The target was the chemotaxis protein CheW from Alteromonas.

Target sequence: MTATIDQMLELLNLDVGGDFFAINITQVQEVRVLDAIRKMPDLPDGWLGVIDFRQSIVPIIDLRDVLSGTATELKPKTIIVVVQVCTADDAKTIGLVVDAVSEVISVDPESVRPPPKIQQSAKKAVQGLFKHDEHIVVILDLAVLIELNDFDGLRAQLADADDV

Starting minibinder sequence: RLPPYRSYARFAFRHRGREYTLDIFRNREGLYLLILAEKERGIVMLERDPEPMPPEEFKERVVREYVEQ

This is the structural model for those sequences.
């Protein structure tokens, strides 16, 4: 009983372009309605700009763009999910633009299925799948997602942007 | 997985015709998790480990910072 509670996944359910995705809530630092994003020149595809978050510059990625190829039009009530992603070397903070955040879902890890092996998925940012309320929900691997979208190049640009 | 946060306080309120629920969770280390949901939109604010304060002050701050304009 007690060990089962420690085994449950707590996932934040995201609506992106009418499809459902999830991230582990332990990665989430903040969800908020965003007022503005500061645009910067020459960002890699999928990156919209930056925001100030807790005295740091946090880059913002458009999840709809990178997951489905349809760019999001930023609106006054745009939802931003600020996440911390741990890699082998450090922790990285980014903001995710999503269409909505519906709920927190508690999922038994044993009910999570691996993605189908329909094609090579070496560049897919998917940890697994589960069913919730008649929908398939895709659990994102954020470390893979940011790697696939040139986060190292982005970070280098931000470090070199000393008030240019 | 989260540390074992447990429900600590819950406020249901209305503002300009919109219905909100603020759930406040607390773990054994005294850390808080705030989740604000708007009935027809879903979660519109989540804040991990805010500066501690009494539940009523959390509500007043959340309303001021995330609900009022």
């Amino acid at each position: 009983m007690t060990a089962t509670i420690d085994q449950m996944l707590e996932l934040l359910n995201l609506d992106v372009g009418g499809d459902f995705f999830a991230i582990n809530i332990t990665q989430v630092q903040e969800v908020r309605v965003l007022d503005a994003i500061r645009k910067m020149p020459d960002l890699p595809d999928g990156w919209l700009g930056v925001i100030d978050f807790r005295q740091s510059i946090v880059p913002i990625i458009d999840l709809r763009d990178v997951l489905s190829g349809t760019a999001t039009e930023l609106k006054p009530k745009t939802i931003i999910v600020v996440v911390q992603v741990c890699t082998a070397d450090d922790a990285k903070t980014i903001g995710l633009v999503v269409d909505a955040v519906s709920e927190v879902i508690s999922v038994d890890p044993e009910s999570v299925r691996p993605p189908p092996k329909i094609q090579q998925s070496a560049k897919k940012a998917v940890q697994g799948l589960f069913k919730h309320d008649e929908h398939i929900v895709v659990i994102l691997d954020l470390a893979v997602l940011i790697e696939l979208n040139d986060f190292d190049g982005l970070r280098a640009q931000l470090a070199d942007a000393d008030d240019v | 997985r989260l540390p074992p946060y447990r429900s600590y306080a819950r406020f249901a309120f209305r503002h300009r015709g919109r219905e909100y629920t603020l759930d406040i969770f607390r773990n054994r280390e005294g850390l808080y998790l705030l989740i604000l949901a708007e009935k027809e939109r879903g979660i519109v604010m989540l804040e991990r480990d805010p500066e501690p304060m009494p539940p009523e002050e959390f509500k007043e701050r959340v309303v001021r910072e995330y609900v009022e304009q």

All structures and changes in binding described here were computed, not measured.

## Trial 1: Met45→Val

Met45, in the binder's fourth strand, only grazed target Val31. Replacing it with valine was predicted to weaken binding, and the starting design remained the incumbent. Val45 grazed the same residue, while binder Arg41 stopped packing against target Lys77. The local contacts offered little explanation, although a shorter, β-branched side chain may have altered how the strand sat.

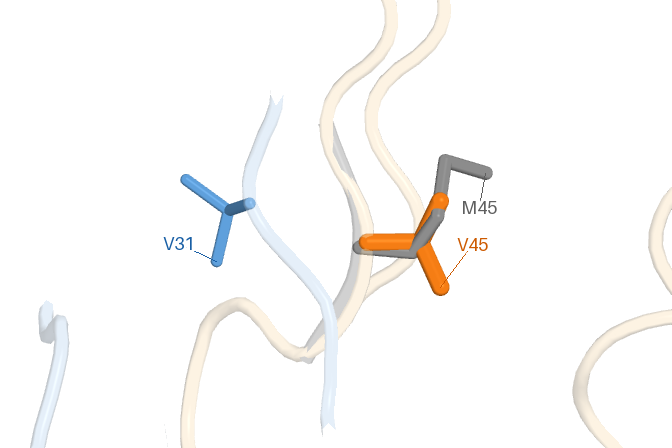
Met45→Val beside target Val31, with the old side chain in gray, the new one in orange and target residues in blue. These views use one predicted model apiece and draw its polar contacts as dashes; only those that persist from model to model count as bonds in the text.

## Trial 2: Arg41→Leu/Leu46→Thr

Both mutations lay in the fourth strand. Arg41 had hydrogen-bonded to the backbone of target Lys77 and packed against Lys77 and Ile79. Leu46 had rested on target Ile25 and Val31, pairing with Val31 backbone to backbone. The modelled interaction got much weaker, and the variant could not be placed reliably on the target. Leucine has no side-chain hydrogen-bond donor, and threonine offers less nonpolar surface than leucine, so either change could have been responsible.

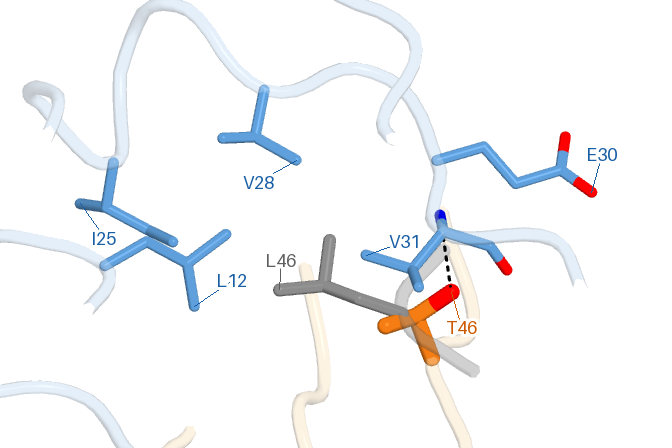
Leu46→Thr with target Leu12, Ile25, Val28, Glu30 and Val31.

## Trial 3: Gly42→Arg/Arg48→Asn

Binder Gly42 had lain lightly against target Val101 and Ser102. Arg48, farther along the same strand, had donated hydrogen bonds to the backbone of target Ile25 and Val28 and paired its own backbone with Gln29. Predicted binding was far weaker, with no dependable binding mode. Arginine may have crowded the space at position 42, or asparagine may have been too short at position 48; the effects could not be separated.

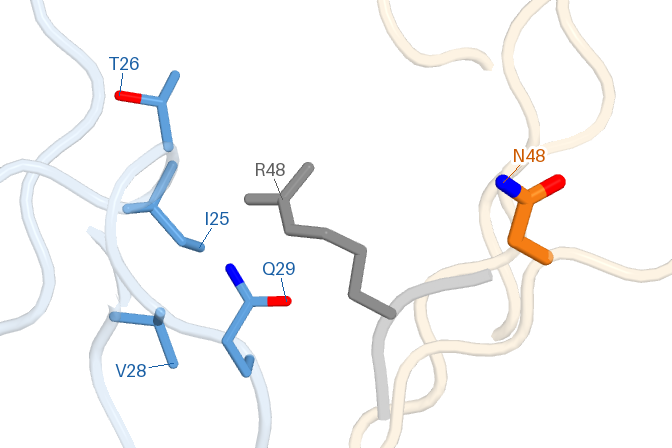
Arg48→Asn near target Ile25, Thr26, Val28 and Gln29, with the variant superposed on the incumbent's pose.

## Trial 4: Ile43→Phe

Ile43 of the fourth strand had formed a backbone hydrogen bond with target Val101 and packed along the strand from Val101 to Glu103. With phenylalanine in its place, the modelled interface deteriorated sharply. No trustworthy complex emerged, suggesting that hydrophobicity alone was insufficient and that a rigid aromatic ring fitted this site poorly.

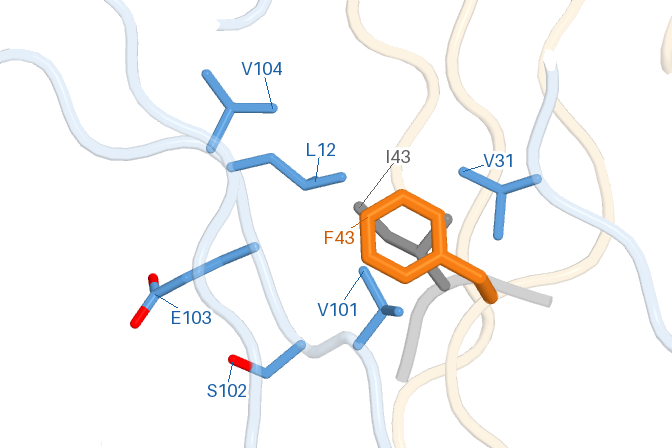
Ile43→Phe among target Leu12, Val31 and Val101 to Val104.

## Trial 5: Leu2→Phe/Arg41→Glu

Leu2, in the binder's N-terminal loop, had only brushed target Glu10. Arg41 had bonded to the backbone of target Lys77 despite lying close to its positive charge. The pair was computed to be highly unfavorable.

Phe2 packed against target Thr26, but Glu41 kept only a faint contact with target Val101. A glutamate might seem a natural partner for Lys77, yet its carboxylate cannot donate a hydrogen bond to a backbone carbonyl. Losing that bond and the accompanying packing was a plausible cause, though a contribution from Phe2 could not be excluded.

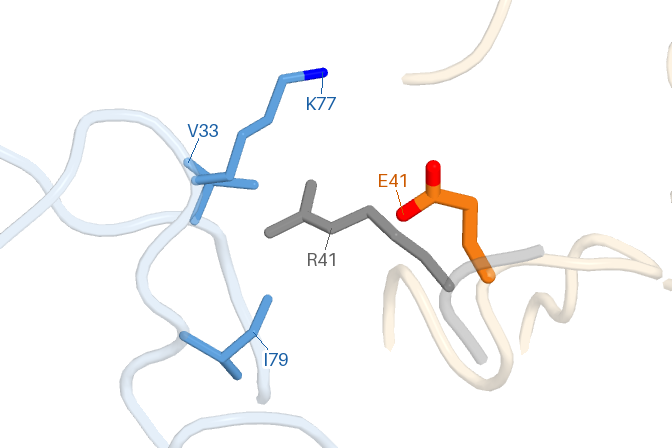
Arg41→Glu with target Val33, Lys77 and Ile79.

## Trial 6: Ile43→Asp

Aspartate replaced the isoleucine that packed against target Val101, Ser102 and Glu103. This was predicted to weaken binding greatly, and the binder's position became uncertain. Aspartate removes nonpolar surface, favors β-strands poorly and would bring a negative charge near target Glu103, any of which could have undermined the strand pairing.

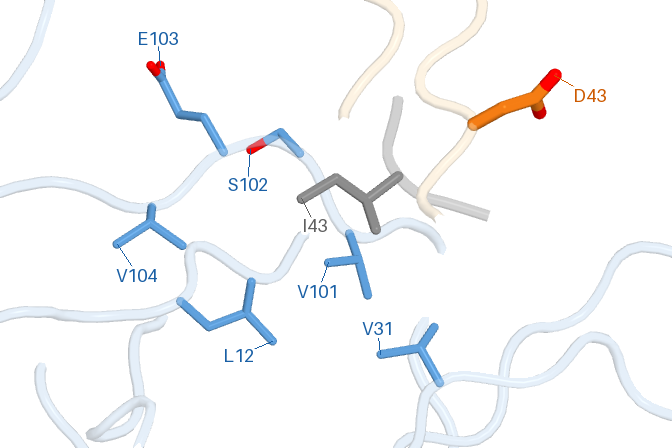
Ile43→Asp shown against target Leu12, Val31 and Val101 to Val104.

## Trial 7: Val44→Ile/Glu47→Asp

In the fourth strand, Val44 had made glancing contacts with target Val31, Arg32, Val33 and Ile79, and Glu47 with target Gln29. The modelled interaction got weaker. Ile44 no longer reached Ile79, Asp47 merely brushed target Arg54, and binder Arg41 lost its packing on target Lys77. These conservative mutations added no firm contact and may have nudged the strand out of position.

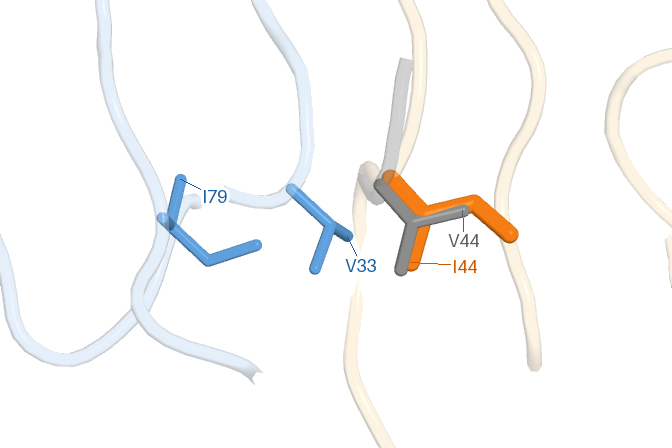
Val44→Ile next to target Val33 and Ile79.

## Trial 8: Arg48→His

Histidine was placed where Arg48 had reached the backbone of target Ile25 and Val28. Predicted binding was much weaker, and no well-defined complex was obtained. The shorter imidazole probably could not reproduce the reach and hydrogen bonding of arginine's guanidinium group.

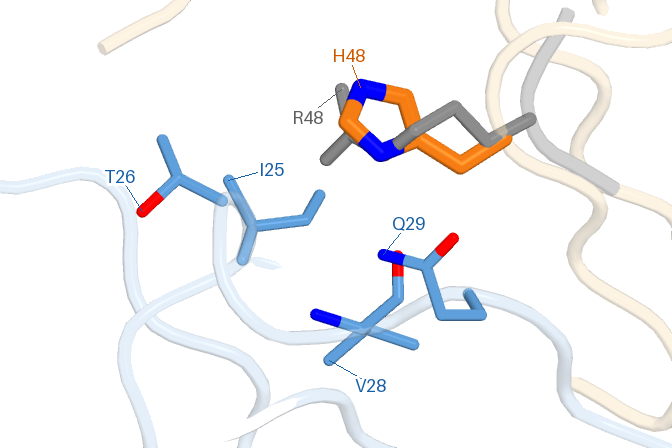
Arg48→His beside target Ile25, Thr26, Val28 and Gln29.

## Trial 9: Ile43→Gln

Binder Ile43, lying along target Val101 to Glu103, was changed to glutamine. The mutation was computed to be strongly unfavorable and left the docking unresolved. Because a neutral polar residue fared as poorly as aspartate and phenylalanine, charge alone could not explain the sensitivity here. The site more likely required an aliphatic side chain of a particular shape.

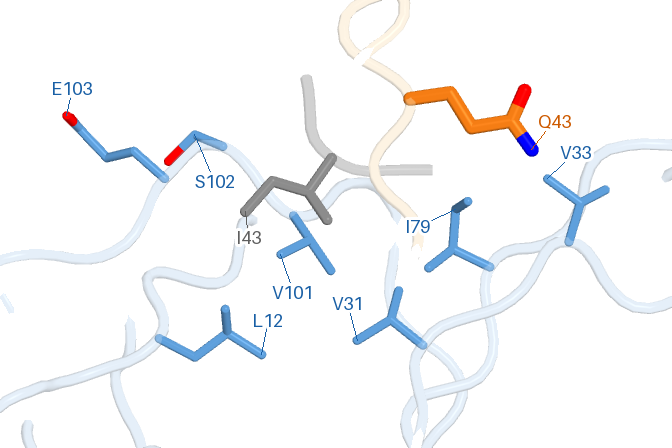
Ile43→Gln with target Val31, Ile79 and Val101 to Glu103, the variant overlaid on the incumbent's pose.

## Trial 10: Arg1→Tyr

At the binder's N terminus, Arg1 had packed against target Asp6 and hydrogen-bonded to its backbone. Predicted binding was essentially unchanged with tyrosine, and the incumbent was retained. Tyr1 made no persistent contact with the target, which implied that the original contacts contributed little, as is common at a mobile chain end.

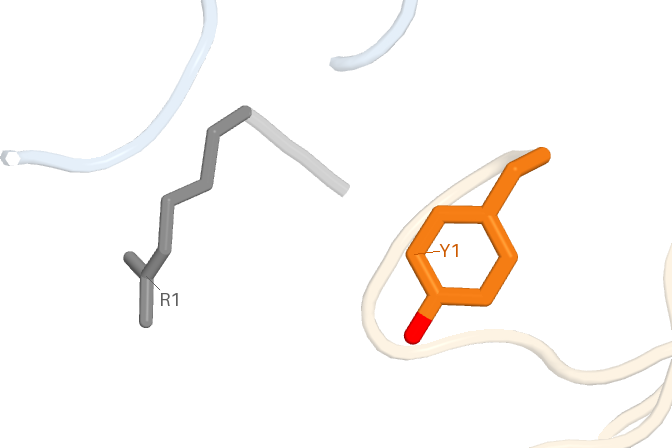
Arg1→Tyr, with the old binder superposed on the new pose and no target residue near enough to be drawn.

## Trial 11: Leu46→Phe/Glu47→Lys

Binder Leu46 had packed on target Ile25 and Val31 and paired with the Val31 backbone, while Glu47 had skimmed target Gln29. The modelled interface deteriorated.

The binder shifted on the target. Phe46 lay along target Val28 to Val31 without the backbone bond, and Lys47 found no stable partner. Binder Tyr5 gained packing on target Thr26, and binder Phe25 on target Glu10 and Ile25, but Arg41 lost both its bond and its packing with target Lys77. The new contacts apparently did not compensate for the lost hydrogen bonds. Either the bulk of Phe46 or the charge of Lys47, near target Arg54, could have driven the shift.

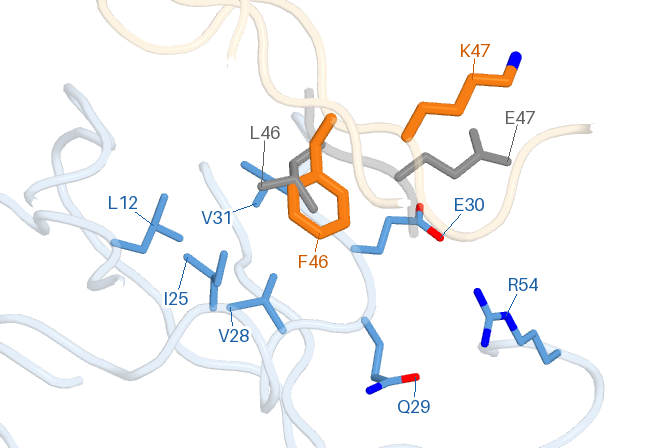
Leu46→Phe/Glu47→Lys with target Ile25, Val28 to Val31 and Arg54.

## Trial 12: Arg41→Lys

Lysine kept the positive charge of Arg41, which had engaged target Lys77 and Ile79. The modelled interaction got far weaker, and no reliable placement was found. This single mutation showed that charge was not enough at this position. Arginine's longer reach and flat guanidinium group probably suited the Lys77 backbone, and the need for them could also account for the leucine and glutamate variants.

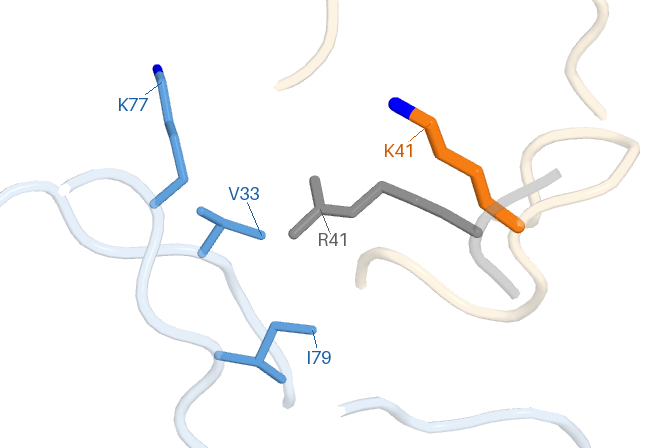
Arg41→Lys near target Val33, Lys77 and Ile79.

## Trial 13: Arg48→Tyr

Tyrosine replaced the arginine that hydrogen-bonded to the backbone of target Ile25 and Val28. It was predicted to weaken binding severely, leaving the arrangement of the chains in doubt. Although tyrosine is long and can donate a hydrogen bond, its rigid ring and lone hydroxyl were probably a poor substitute for a flexible side chain with several donors.

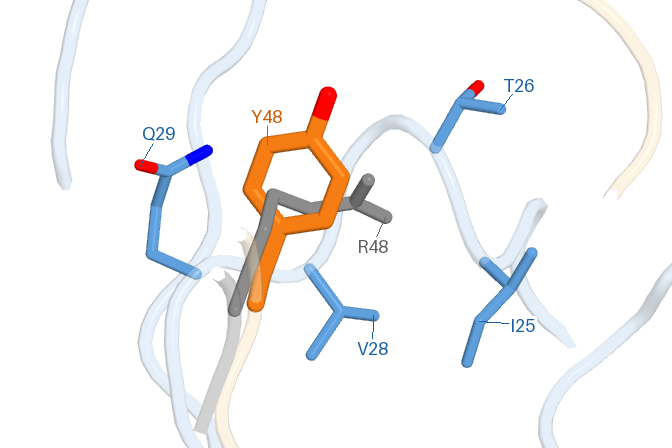
Arg48→Tyr with target Ile25, Thr26, Val28 and Gln29.

## Trial 14: Leu2→Ile/Glu47→Tyr

Both binder residues had been marginal to the interface, Leu2 brushing target Glu10 and Glu47 brushing target Gln29. The modelled interface improved, and this variant became the incumbent.

Tyr47 packed against target Glu30, Ile2 lightly touched target Thr26, and binder Arg48 gained packing on target Gln29. Tyrosine plausibly helped by covering the Glu30 side chain and removing a negative charge from its vicinity, but neither mutation was tested alone. Binder Arg18 also no longer sat close to the like charge of target Lys77, although that had happened in unfavorable variants too.

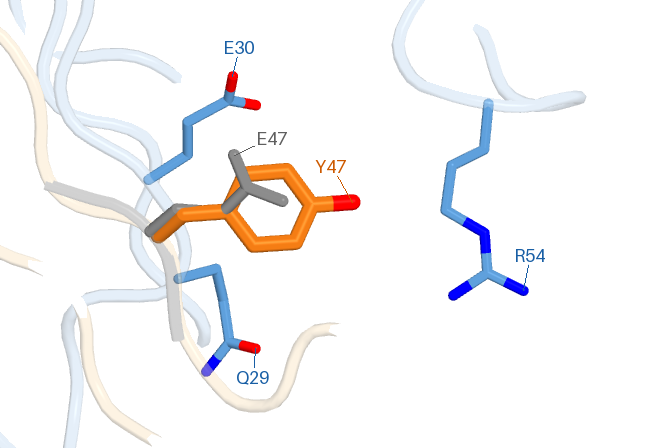
Glu47→Tyr beside target Gln29, Glu30 and Arg54.

## Trial 15: Ile43→Val/Leu46→Ile

In the new incumbent, Ile43 still lay along target Val101 to Glu103, and Leu46 packed on target Ile25, Val28 and Val31. Each also formed a backbone bond with the target. Predicted binding was far weaker for the double mutant, which had no convincing binding mode. Valine lacks one carbon of isoleucine, and isoleucine branches closer to the backbone than leucine. At least one of these sites therefore seemed sensitive to small changes in shape.

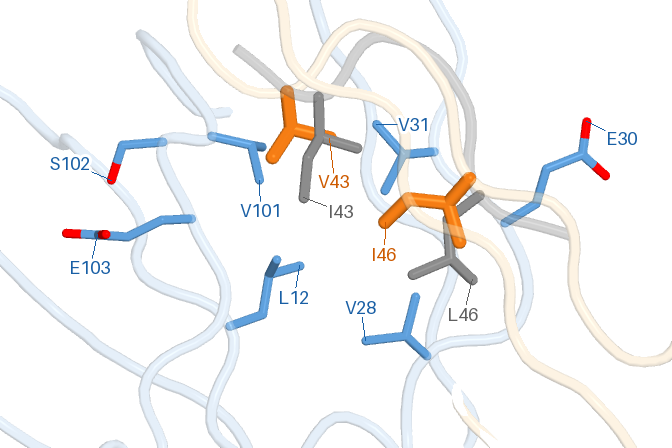
Ile43→Val/Leu46→Ile with target Leu12, Val28, Glu30, Val31 and Val101 to Glu103.

## Trial 16: Arg48→His

Histidine was tested again, now alongside Ile2 and Tyr47. In this background, Arg48 had packed on target Thr26 and Gln29 as well as bonding to the backbone of Ile25, Val28 and Gln29. The mutation was computed to be highly unfavorable.

This time the contacts could be examined. His48 retained the interactions with Val28 and Gln29 but not those with Ile25 and Thr26, and binder Leu46 lost its packing on target Val28. A new hydrogen bond from binder Tyr47 to target Arg54 evidently did not offset these losses. The pattern supported the inference that position 48 needed arginine's reach and donor geometry.

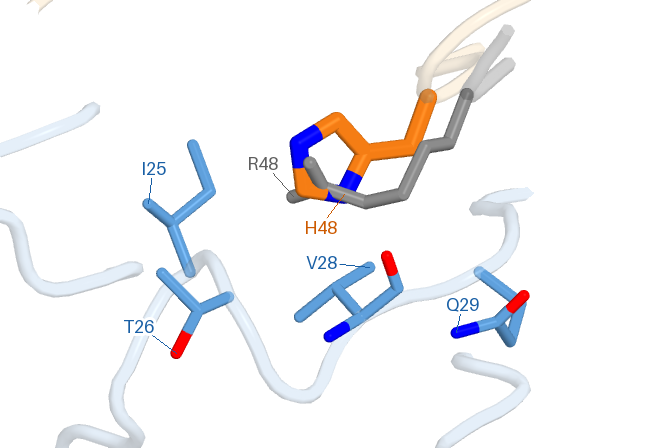
Arg48→His in the Ile2/Tyr47 background, with target Ile25, Thr26, Val28 and Gln29.

## Trial 17: Leu46→Met

Methionine replaced the leucine that sat on the nonpolar patch of target Ile25, Val28 and Val31. The modelled interaction got weaker. Met46 kept the same packing partners and the backbone bond with Val31, so the contacts did not explain the difference. A more flexible, unbranched side chain may have filled the patch less snugly.

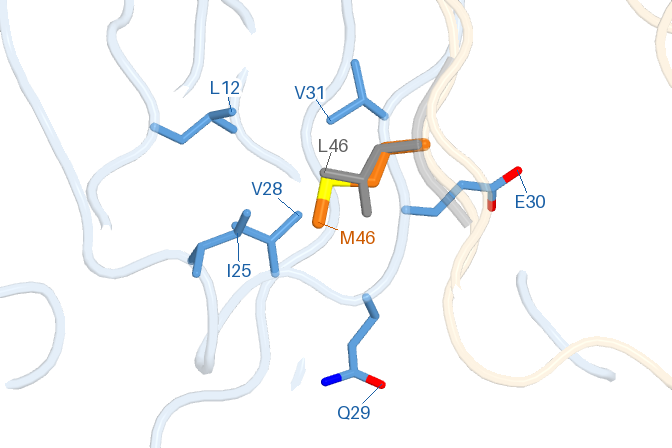
Leu46→Met among target Leu12, Ile25 and Val28 to Val31.

## Trial 18: Gly42→Lys

Lysine added a long side chain where binder Gly42 had made slight contact with target Val101 and Ser102. The modelled interface deteriorated greatly, and the binder could not be positioned with confidence. As with the earlier arginine variant, there may have been too little room, or the backbone may have needed a conformation favored by glycine. Both replacements were long and positive, so tolerance of small residues remained unknown.

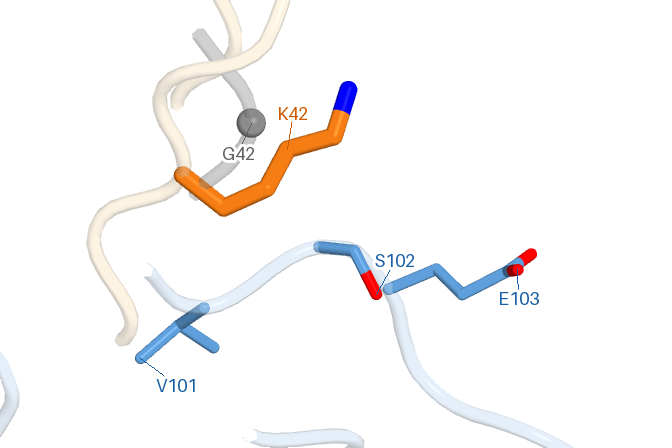
Gly42→Lys near target Val101, Ser102 and Glu103, with the variant aligned to the incumbent's pose.

## Trial 19: Leu33→Phe

Leu33, in the binder's third strand, had only just reached target Ile25. Phenylalanine was predicted to strengthen binding, and the variant became the incumbent. Phe33 packed against Ile25, as did binder Ile2, while Leu46 gave up that contact. The larger ring probably closed a gap over this nonpolar helix residue while leaving the strand pairing intact.

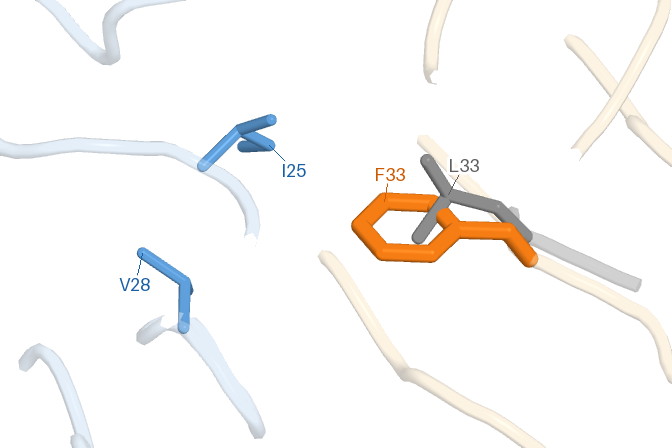
Leu33→Phe with target Ile25 and Val28.

## Final design and the preferences of CheW

The best design carried Leu2→Ile/Leu33→Phe/Glu47→Tyr. Its predicted binding was much stronger than that of the starting design, and its interface was modelled with confidence.

Final sequence: RIPPYRSYARFAFRHRGREYTLDIFRNREGLYFLILAEKERGIVMLYRDPEPMPPEEFKERVVREYVEQ

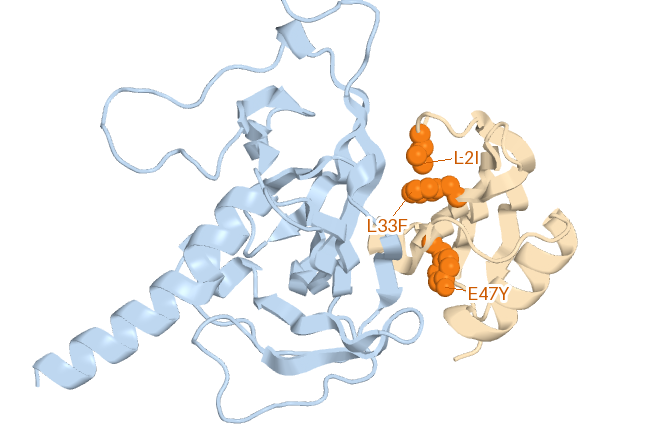
The final complex, with CheW in pale blue, the binder in pale orange and side chains that differ from the start as orange spheres.

The predictions favored a binder strand that paired with the target backbone, through Ile43 with Val101, Leu46 with Val31 and Arg48 with Gln29. Along this strand they favored isoleucine at position 43 against target Val101 to Glu103, leucine at 46 against target Val28 and Val31, and glycine at 42. Arginine was preferred at both ends. Arg41 bonded to the backbone of target Lys77, and no tested replacement matched Arg48, although its earlier bonds to target Ile25 and Val28 were not evident in the final model.

The computed gains came where contact had been slight. They favored an aromatic ring at binder position 33, covering target Ile25. They also favored the combination of Tyr47, finally packed on target Glu30 and Arg54, with Ile2, finally packed on target Ile25. Position 1 appeared to matter little.

The predictions argued against long side chains at binder position 42, polar or aromatic residues at 43, and even conservative swaps at 41 and 46. Overall, they favored preserving the exact shapes and hydrogen-bond donors of the central strand while adding packing around it.